Q: What is the target, and what does the binder start from?
Target sequence: MLPKVKKKGARIKKVLSTCDGVLEVRGEGLLIGIVLEHPDAVHVQELLQDRGVLVNAATDSVIRIAPALTVSDAQISKFLSVFTKVMQEVSYV
Starting binder sequence: SKEELKELFDKATDLLIYRIFKAGEVGEDDLADALLDYLPKFRAKSKEAIKSGDEEYFEKIIDILSKIAEAVEKGDEEEIEKLKKEFMEL

The predicted pose of the binder on its target:
């Protein structure tokens, strides 16, 4: 059980850390903080909310993930897919 | 068209991320990790494909991911290994 949970957590952090515009990913267990390269966390939060994903803009540059998003693989996959698309949208050059 | 490229990109992104976590769920960890390792290349090639209008790249991604899904459902390990290697070459 613990190794399977650790692998899933590592994969979640890896997906997030490879997104455009993400500086680093912090946290333990259900408390994941995503540090953005630019201070546009509120804008990112709004784009995610428009797509049915609720997060918290903890600071101008940090997004915290609500614990409910990590309950099931389907919810995790939806969050990560939407987050990927949003970050490409805001970071596209 | 730009609309078709966006739809293909959206679908390819959805399928890739879903396949990573589904593979992990069913114990196909080598597959999950290979798909995850491809993700940075996917992001870079997606940007190139969108700029150049290369719908074929996304169509190849979608096609192989769909075949991987079928192979995983059947438990066909030889096919999974073959498709994994093919995917990593995209």
């Amino acid at each position: 059980m613990l190794p399977k949970v650790k692998k899933k957590g590592a994969r979640i952090k890896k997906v997030l850390s490879t997104c455009d515009g993400v500086l680093e990913v912090r946290g333990e267990g259900l408390l994941i903080g995503i540090v953005l390269e630019h201070p546009d966390a509120v804008h990112v939060q709004e784009l995610l909310q428009d797509r049915g994903v609720l997060v918290n803009a903890a600071t101008d540059s940090v997004i915290r993930i609500a614990p409910a998003l990590t309950v099931s693989d389907a919810q995790i996959s939806k969050f990560l897919s939407v987050f990927t698309k949003v970050m490409q949208e805001v970071s596209y050059v | 068209s730009k609309e078709e490229l966006k739809e293909l990109f959206d679908k390819a992104t959805d399928l890739l991320i879903y396949r990573i976590f589904k593979a992990g769920e069913v114990g196909e960890d080598d597959l999950a990790d290979a798909l995850l390792d491809y993700l940075p290349k996917f992001r870079a090639k997606s940007k190139e494909a969108i700029k150049s209008g290369d719908e074929e790249y996304f169509e190849k991604i979608i096609d192989i991911l769909s075949k991987i899904a079928e192979a995983v459902e059947k438990g066909d390990e030889e096919e999974i290994e073959k498709l994994k290697k093919e995917f990593m070459e995209l």

A: The target is a stretch, perhaps one domain, of an aminotransferase class III-fold pyridoxal phosphate-dependent enzyme from an Actinomycetes bacterium. The binder is a 90-residue helical miniprotein. The structures and binding effects discussed here are all computed; none is measured.

Q: Where does the binder sit?

A: On a mostly helical face of the target. The binder's first helix lays Phe21 and Ile17 over a greasy patch that includes the target's Ile12, Val15, Ile76 and Leu80. Around it, the binder's Asp14, Asp29, Asp33 and Asp37 pair with the target's Lys85, Lys7, Arg11 and Lys14. In the binder's second helix, Leu36 and Leu39 add nonpolar contact, Arg43 hydrogen-bonds to the backbone of the target's Thr18, and Lys47 pairs with the target's Asp20. One awkward spot is the binder's Glu25, which lies near the target's Asp73, a like charge.

Q: Tyr18 is in the binder's first helix. Does p.Tyr18Lys disrupt the binder's association with the target?

A: No, association is predicted to be unaffected, and the reference stays as it is. Tyr18 only grazes the target's Ser77, and Lys18 does the same. With so little contact at stake, swapping an aromatic ring for a charged chain probably matters little.

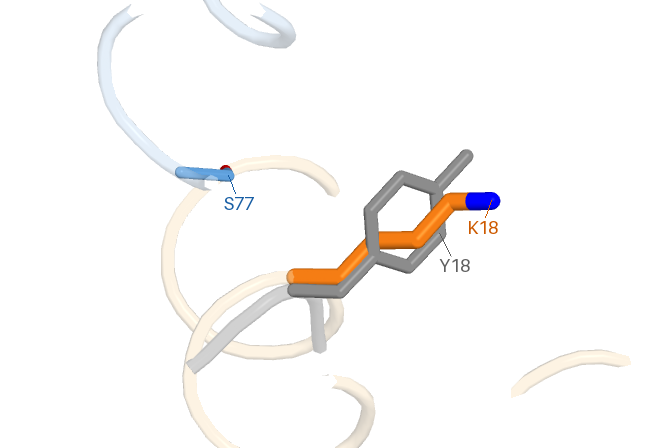
Close-up of p.Tyr18Lys, with the old side chain in gray, the new one in orange and the target's Ser77 in blue. Each close-up shows one of several predicted models, with close polar atoms joined by dashes; the text goes by what most predictions agree on, which may be fewer bonds.

Q: Glu73 is in the third helix. With respect to the target, does the p.Glu73Asp variant bind more tightly than the reference?

A: No, predicted binding is essentially unchanged, and the reference is kept. Neither Glu73 nor Asp73 of the binder has a lasting contact with the target. The mutation also keeps the negative charge, so a neutral result is unsurprising.

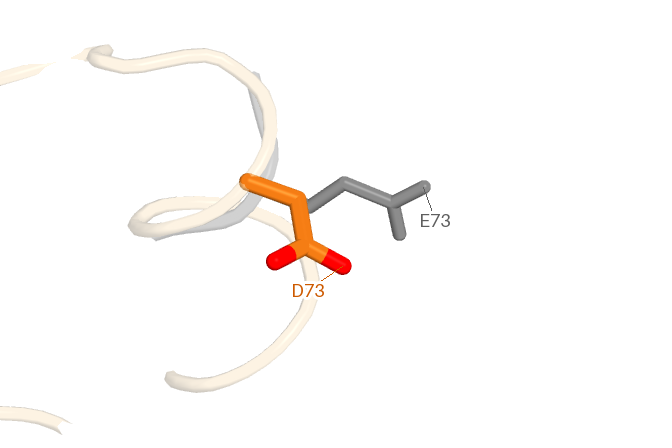
Close-up of p.Glu73Asp, where no target residue is close enough to be drawn.

Q: True or false: p.Asp14Ala/p.Arg43Leu, one mutation in each of the first two helices, would cost the binder some of its binding to the target.

A: False; binding is predicted to be retained, at about the reference's level, so the reference does not change. Asp14 gives up a hydrogen bond to the target's Ser81 and a salt bridge with its Lys85. Arg43 gives up its hold on Thr18 and Cys19, while Leu43 rests against Thr84. Elsewhere, the binder's Asp10 forms a salt bridge with Lys85, which may offset part of the loss. The pair cannot show what either mutation does alone.

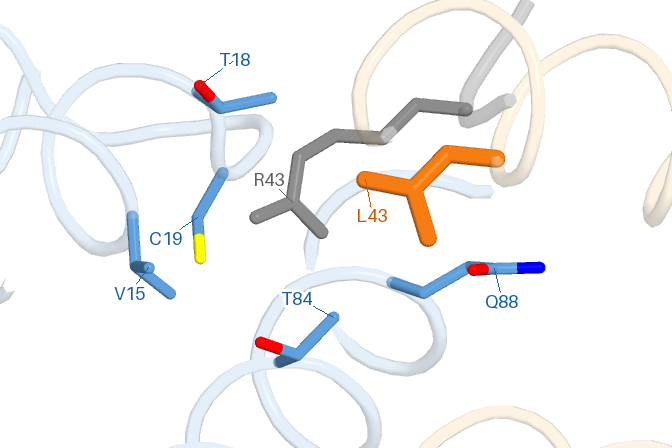
Close-up of p.Arg43Leu, with the target's Val15, Thr18, Cys19, Thr84 and Gln88.

Q: Does p.Asp10Ile/p.Leu36Gly disrupt the binder's association with the target? Asp10 is in helix 1, Leu36 in helix 2.

A: Yes, association is predicted to be disrupted, and the reference stands. Ile10 still lies against the target's Lys85, but without a negative charge to offer it. Leu36 covers the target's Arg11 and Lys14; Gly36, having no side chain, just reaches Lys14. The backbone hydrogen bond from the binder's Glu25 to the target's Lys4 also disappears. Lost nonpolar cover at 36 is a likely contributor, though the two mutations are not separated.

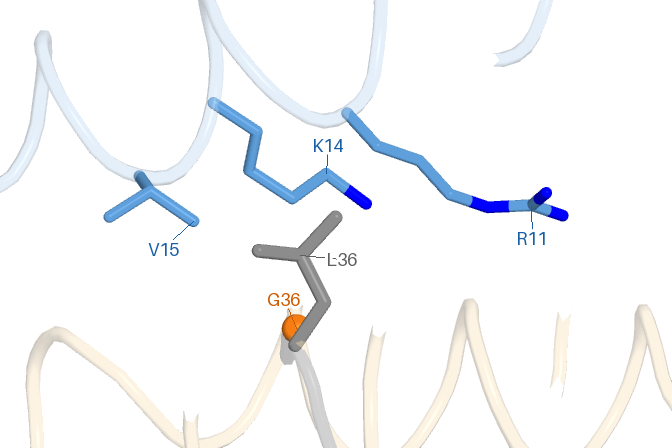
Close-up of p.Leu36Gly, with the target's Arg11, Lys14 and Val15.

Q: Phe21 is near the end of helix 1. With respect to the target, does the p.Phe21Lys variant bind more tightly than the reference?

A: No; binding is predicted to be far weaker, and the reference is retained. Phe21 nestles among the target's Lys8, Arg11, Ile12, Val15, Ile76 and Leu80. For Lys21 the prediction gives no trustworthy placement, so its contacts cannot be read. A positive charge is probably a poor substitute for an aromatic ring here, among nonpolar side chains and next to Lys8 and Arg11.

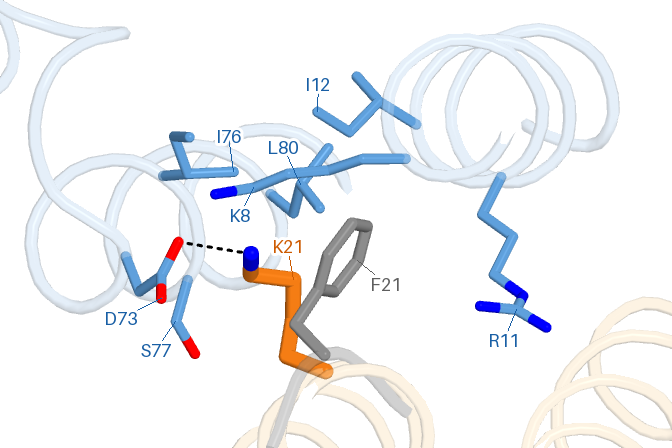
Close-up of p.Phe21Lys, with the target's Lys8, Arg11, Ile12, Asp73, Ile76, Ser77 and Leu80.

Q: True or false: p.Tyr57Phe, in helix 3, would cost the binder some of its binding to the target.

A: False; binding is predicted to be retained, with no real change, and the reference carries on. Neither Tyr57 nor Phe57 keeps a contact with the target. Removing one hydroxyl away from the interface gives the target little to notice.

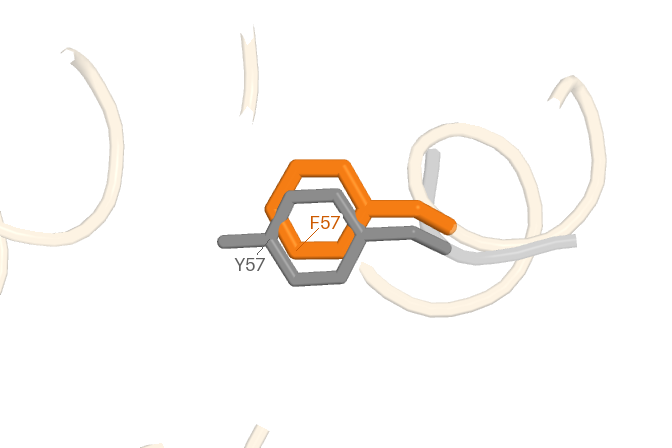
Close-up of p.Tyr57Phe, where no target residue is close enough to be drawn.

Q: Does p.Asp29Ser/p.Leu36Lys, both in helix 2, disrupt the binder's association with the target?

A: Yes, association is predicted to be severely disrupted, and the reference remains. Asp29 has salt bridges with the target's Lys7 and Arg11, while Leu36 lies over Arg11 and Lys14. The variant's binding arrangement is too uncertain to say what replaces them. Taking away a negative charge and adding a positive one beside a basic patch likely hurts, but the shares of the two mutations are unknown.

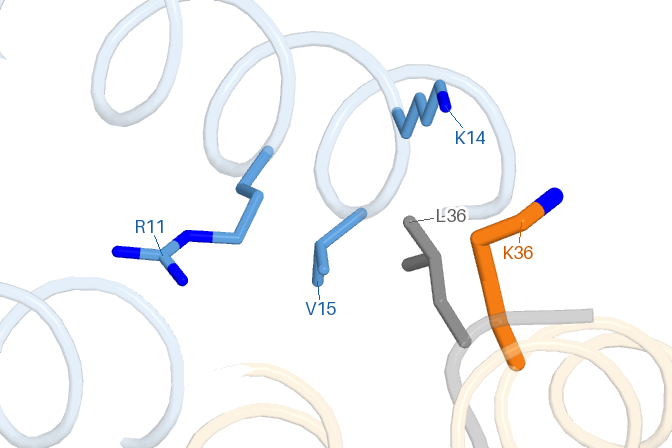
Close-up of p.Leu36Lys, with the target's Arg11, Lys14 and Val15.

Q: Gly24 ends helix 1 and Ala32 is in helix 2. With respect to the target, does the p.Gly24Asp/p.Ala32Ser variant bind more tightly than the reference?

A: No; binding is predicted to be weaker, so the reference holds. Yet the new contacts look attractive: Asp24 forms salt bridges with the target's Lys7 and Arg11, and Ser32 hydrogen-bonds to Arg11. In exchange, the binder's Phe21 loses its contact with Lys8, Thr13 leaves Lys85, and Glu25 drops its backbone hydrogen bond to Lys4. The gains may come at the expense of existing contacts, and the pair cannot be untangled.

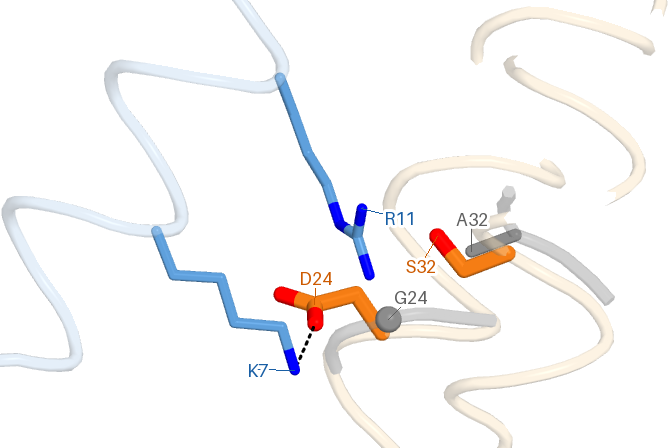
Close-up of p.Gly24Asp/p.Ala32Ser, with the target's Lys7 and Arg11.

Q: True or false: p.Asp10Glu/p.Asp33Asn, in helices 1 and 2, would cost the binder some of its binding to the target.

A: True, binding is predicted to be lost, and the reference is unchanged. Glu10 stays against the target's Lys85, much as Asp10 does. At 33, a salt bridge with the target's Arg11 becomes a hydrogen bond, and Glu25 again loses its backbone hydrogen bond to Lys4. Neutral Asn33 probably answers Arg11 less well than Asp33, although Glu10 may share the blame.

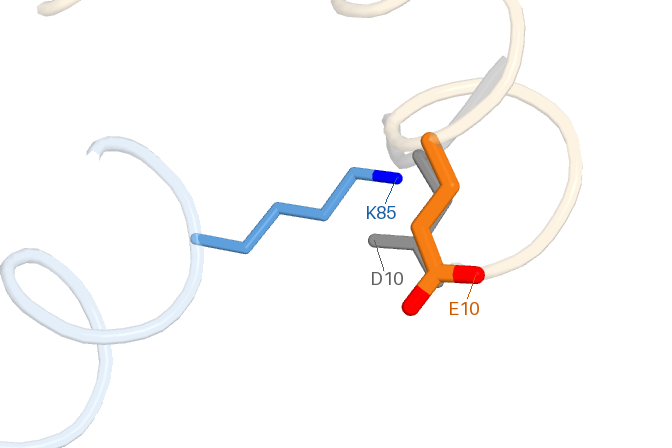
Close-up of p.Asp10Glu, with the target's Lys85.

Q: Back at Tyr18, does p.Tyr18Phe disrupt the binder's association with the target?

A: No, association is predicted to be unaffected, and the reference stays put. Phe18 brushes the target's Ser77 just as Tyr18 does. The hydroxyl seems to contribute little, in keeping with the neutral result for Lys18.

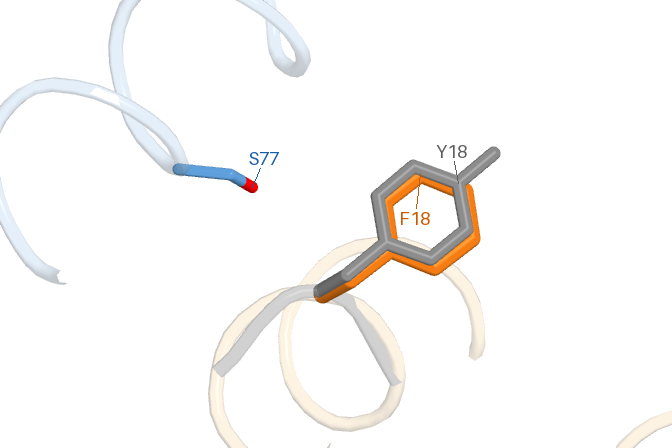
Close-up of p.Tyr18Phe, with the target's Ser77.

Q: With respect to the target, does the p.Ile20Asp/p.Arg43Met variant bind more tightly than the reference? Ile20 is in helix 1, Arg43 in helix 2.

A: No; binding is predicted to be much weaker, and the reference is kept. Asp20 gains a salt bridge with the target's Arg11, and Met43 touches Thr18 and Thr84. However, the binder's Phe21 loses contact with Lys8, Arg11 and Val15. The new charge pair evidently does not make up for this, though the pair leaves each mutation's share open.

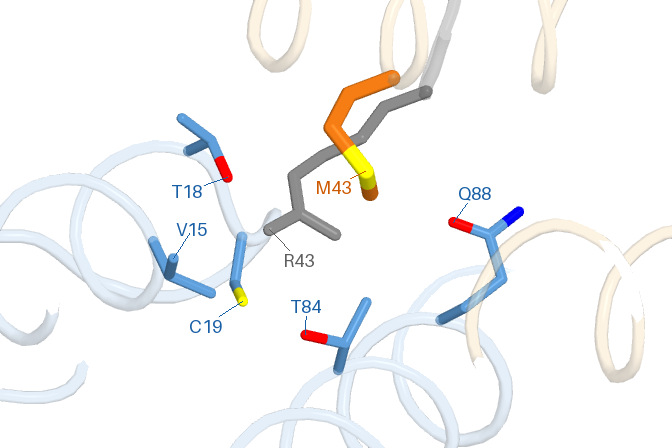
Close-up of p.Arg43Met, with the target's Val15, Thr18, Cys19, Thr84 and Gln88.

Q: True or false: p.Phe9Arg/p.Arg43His, in helices 1 and 2, would cost the binder some of its binding to the target.

A: False; it is predicted to gain binding, and this variant becomes the new reference. Phe9 merely rests on the target's Gln88, whereas Arg9 also hydrogen-bonds to it. His43 keeps the hydrogen bond to Thr18's backbone and adds one to Thr18 itself. Polar side chains plausibly suit these polar neighbors, but the credit cannot be divided between them.

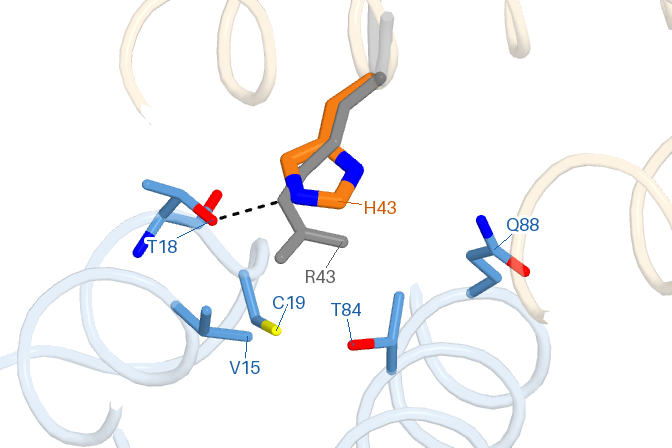
Close-up of p.Arg43His, with the target's Val15, Thr18, Cys19, Thr84 and Gln88.

Q: Does p.Ile17Lys/p.Leu36Val disrupt the binder's association with the target? The first is in helix 1, the second in helix 2.

A: Yes, association is predicted to be badly disrupted, and the reference with Arg9 and His43 stands. Ile17 packs against the target's Ser77, Leu80, Ser81 and Thr84; Lys17 instead touches Val15 and hydrogen-bonds to Thr84. Val36 keeps Arg11 and Lys14 but loses Val15, and Arg9 lets go of Gln88. A charged chain is probably a poor fit beside Leu80, though the smaller Val36 may also contribute.

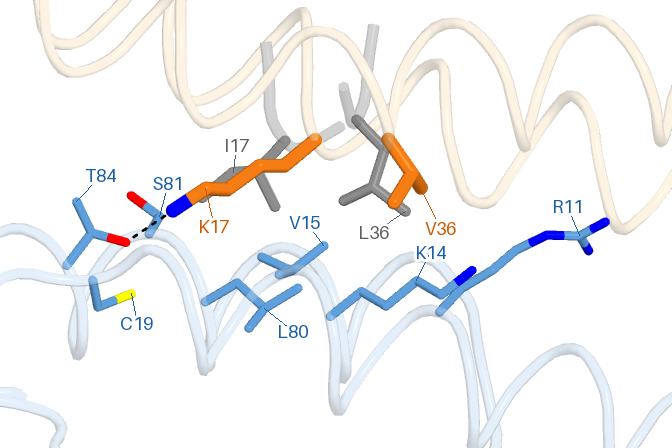
Close-up of p.Ile17Lys/p.Leu36Val, with the target's Arg11, Lys14, Val15, Cys19, Leu80, Ser81 and Thr84.

Q: With respect to the target, does the p.Ala32Ser/p.Asp33Tyr variant, with both mutations in helix 2, bind more tightly than the reference?

A: No; binding is predicted to be weaker, and the reference is not replaced. Ser32 gains a hydrogen bond to the target's Arg11, but Tyr33 gives up Asp33's salt bridge with that same residue and only skims Lys7 and Arg11. His43 also loses its hydrogen bond to Thr18's backbone. Losing the negative charge at 33 is a likely factor, not an isolated one.

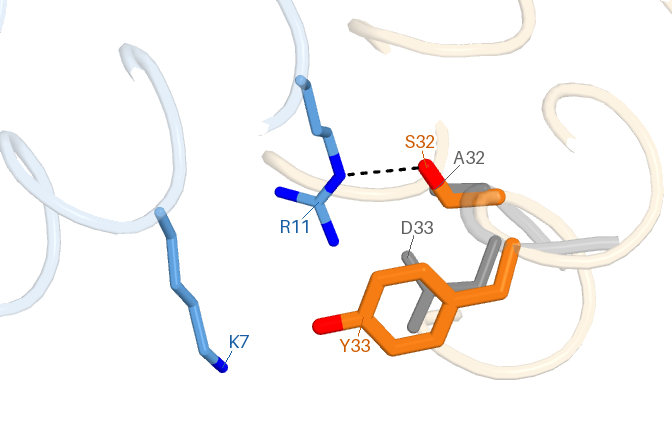
Close-up of p.Ala32Ser/p.Asp33Tyr, with the target's Lys7 and Arg11.

Q: True or false: p.Phe42His, in helix 2, would cost the binder some of its binding to the target.

A: False; it is predicted to gain binding, and the variant takes over as the reference. The contacts do not explain why. Phe42 has only a light touch on the target's Gln88, and His42 has no lasting contact at all. Arg9 even loses its hydrogen bond to Gln88, Thr13 its contact with Thr84, and Ile17 its contact with Ser81.

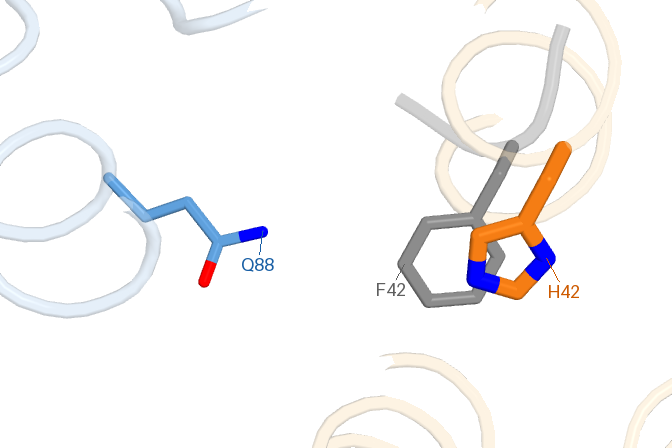
Close-up of p.Phe42His, with the target's Gln88.

Q: Does p.Ile20Gln, in helix 1, disrupt the binder's association with the target?

A: Yes, association is predicted to be strongly disrupted, and the reference, now carrying His42, is retained. Ile20 scarcely meets the target's Arg11, so lost contact does not account for the size of the drop, and Gln20's own placement is unreliable. Perhaps this position needs a nonpolar side chain for the binder's own packing; the contacts cannot confirm that.

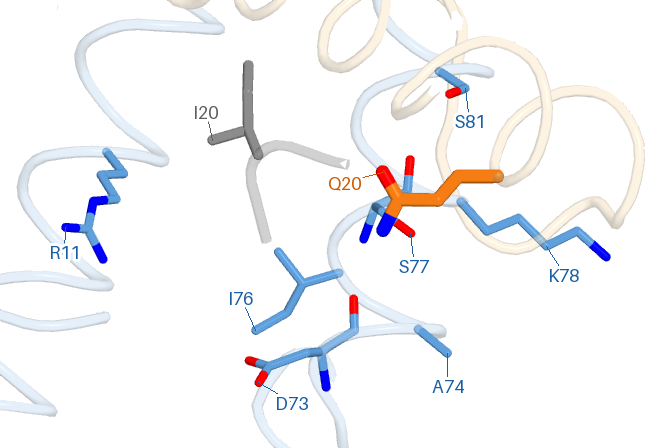
Close-up of p.Ile20Gln, laid onto the earlier design's pose, with the target's Arg11, Asp73, Ala74, Ile76, Ser77, Lys78 and Ser81.

Q: With respect to the target, does the p.Tyr18Arg variant bind more tightly than the reference?

A: No, predicted binding is essentially unchanged, and the reference stays. Arg18 reaches a little further than Tyr18, lightly touching the target's Ala74, Ser77 and Lys78, and Asp10 gains a salt bridge with Lys85. Any benefit may be blunted by placing Arg18 near Lys78, a like charge.

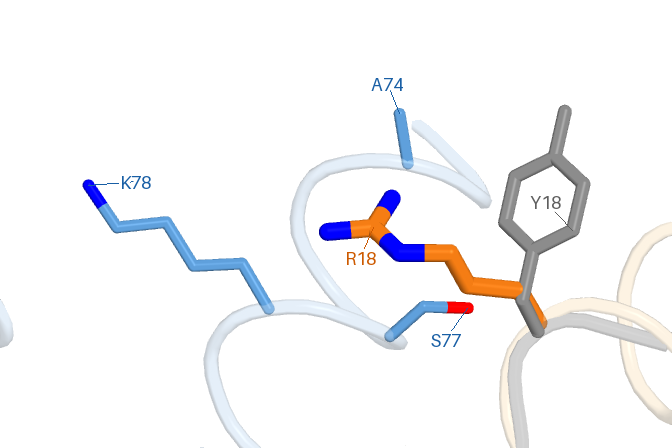
Close-up of p.Tyr18Arg, with the target's Ala74, Ser77 and Lys78.

Q: Which design is the overall best?

A: The one carrying p.Phe9Arg/p.Arg43His and p.Phe42His, which is predicted to bind far better than the starting design.
Final binder sequence: SKEELKELRDKATDLLIYRIFKAGEVGEDDLADALLDYLPKHHAKSKEAIKSGDEEYFEKIIDILSKIAEAVEKGDEEEIEKLKKEFMEL

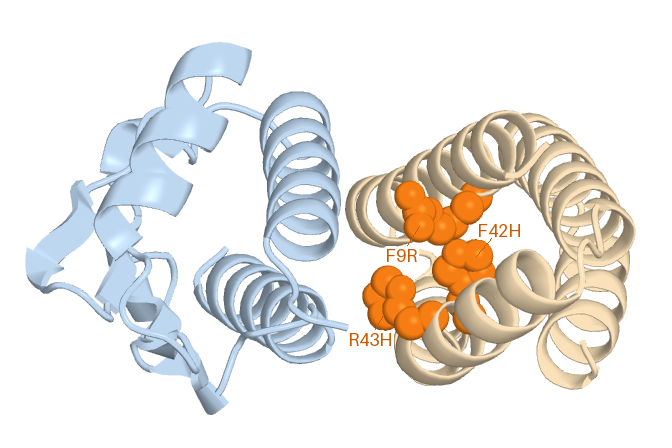
The whole final complex, with the target in pale blue, the binder in pale orange and the side chains that differ from the start as orange spheres.

Q: What does this target want from a binder?

A: The predictions favor a nonpolar core with negative charges around it. Phe21 is the clearest anchor: replacing it with Lys, alone, is predicted to be very damaging. Ile17 and Leu36 also appear to need nonpolar side chains, and Leu36 its full size, though every test there comes in a pair. Ile20 is best left nonpolar despite its slight contact.

Around the core, acidic residues at 29 and 33 suit the target's Lys7 and Arg11, again on paired evidence. Asp14 looks more replaceable. Near Thr18, His43 accompanies a gain, while His42 helps on its own for reasons the contacts leave open. Position 18 tolerates Lys, Phe or Arg.

What to avoid is positive charge in the greasy patch, and new polar contacts with Arg11 that come as Phe21 loses its own.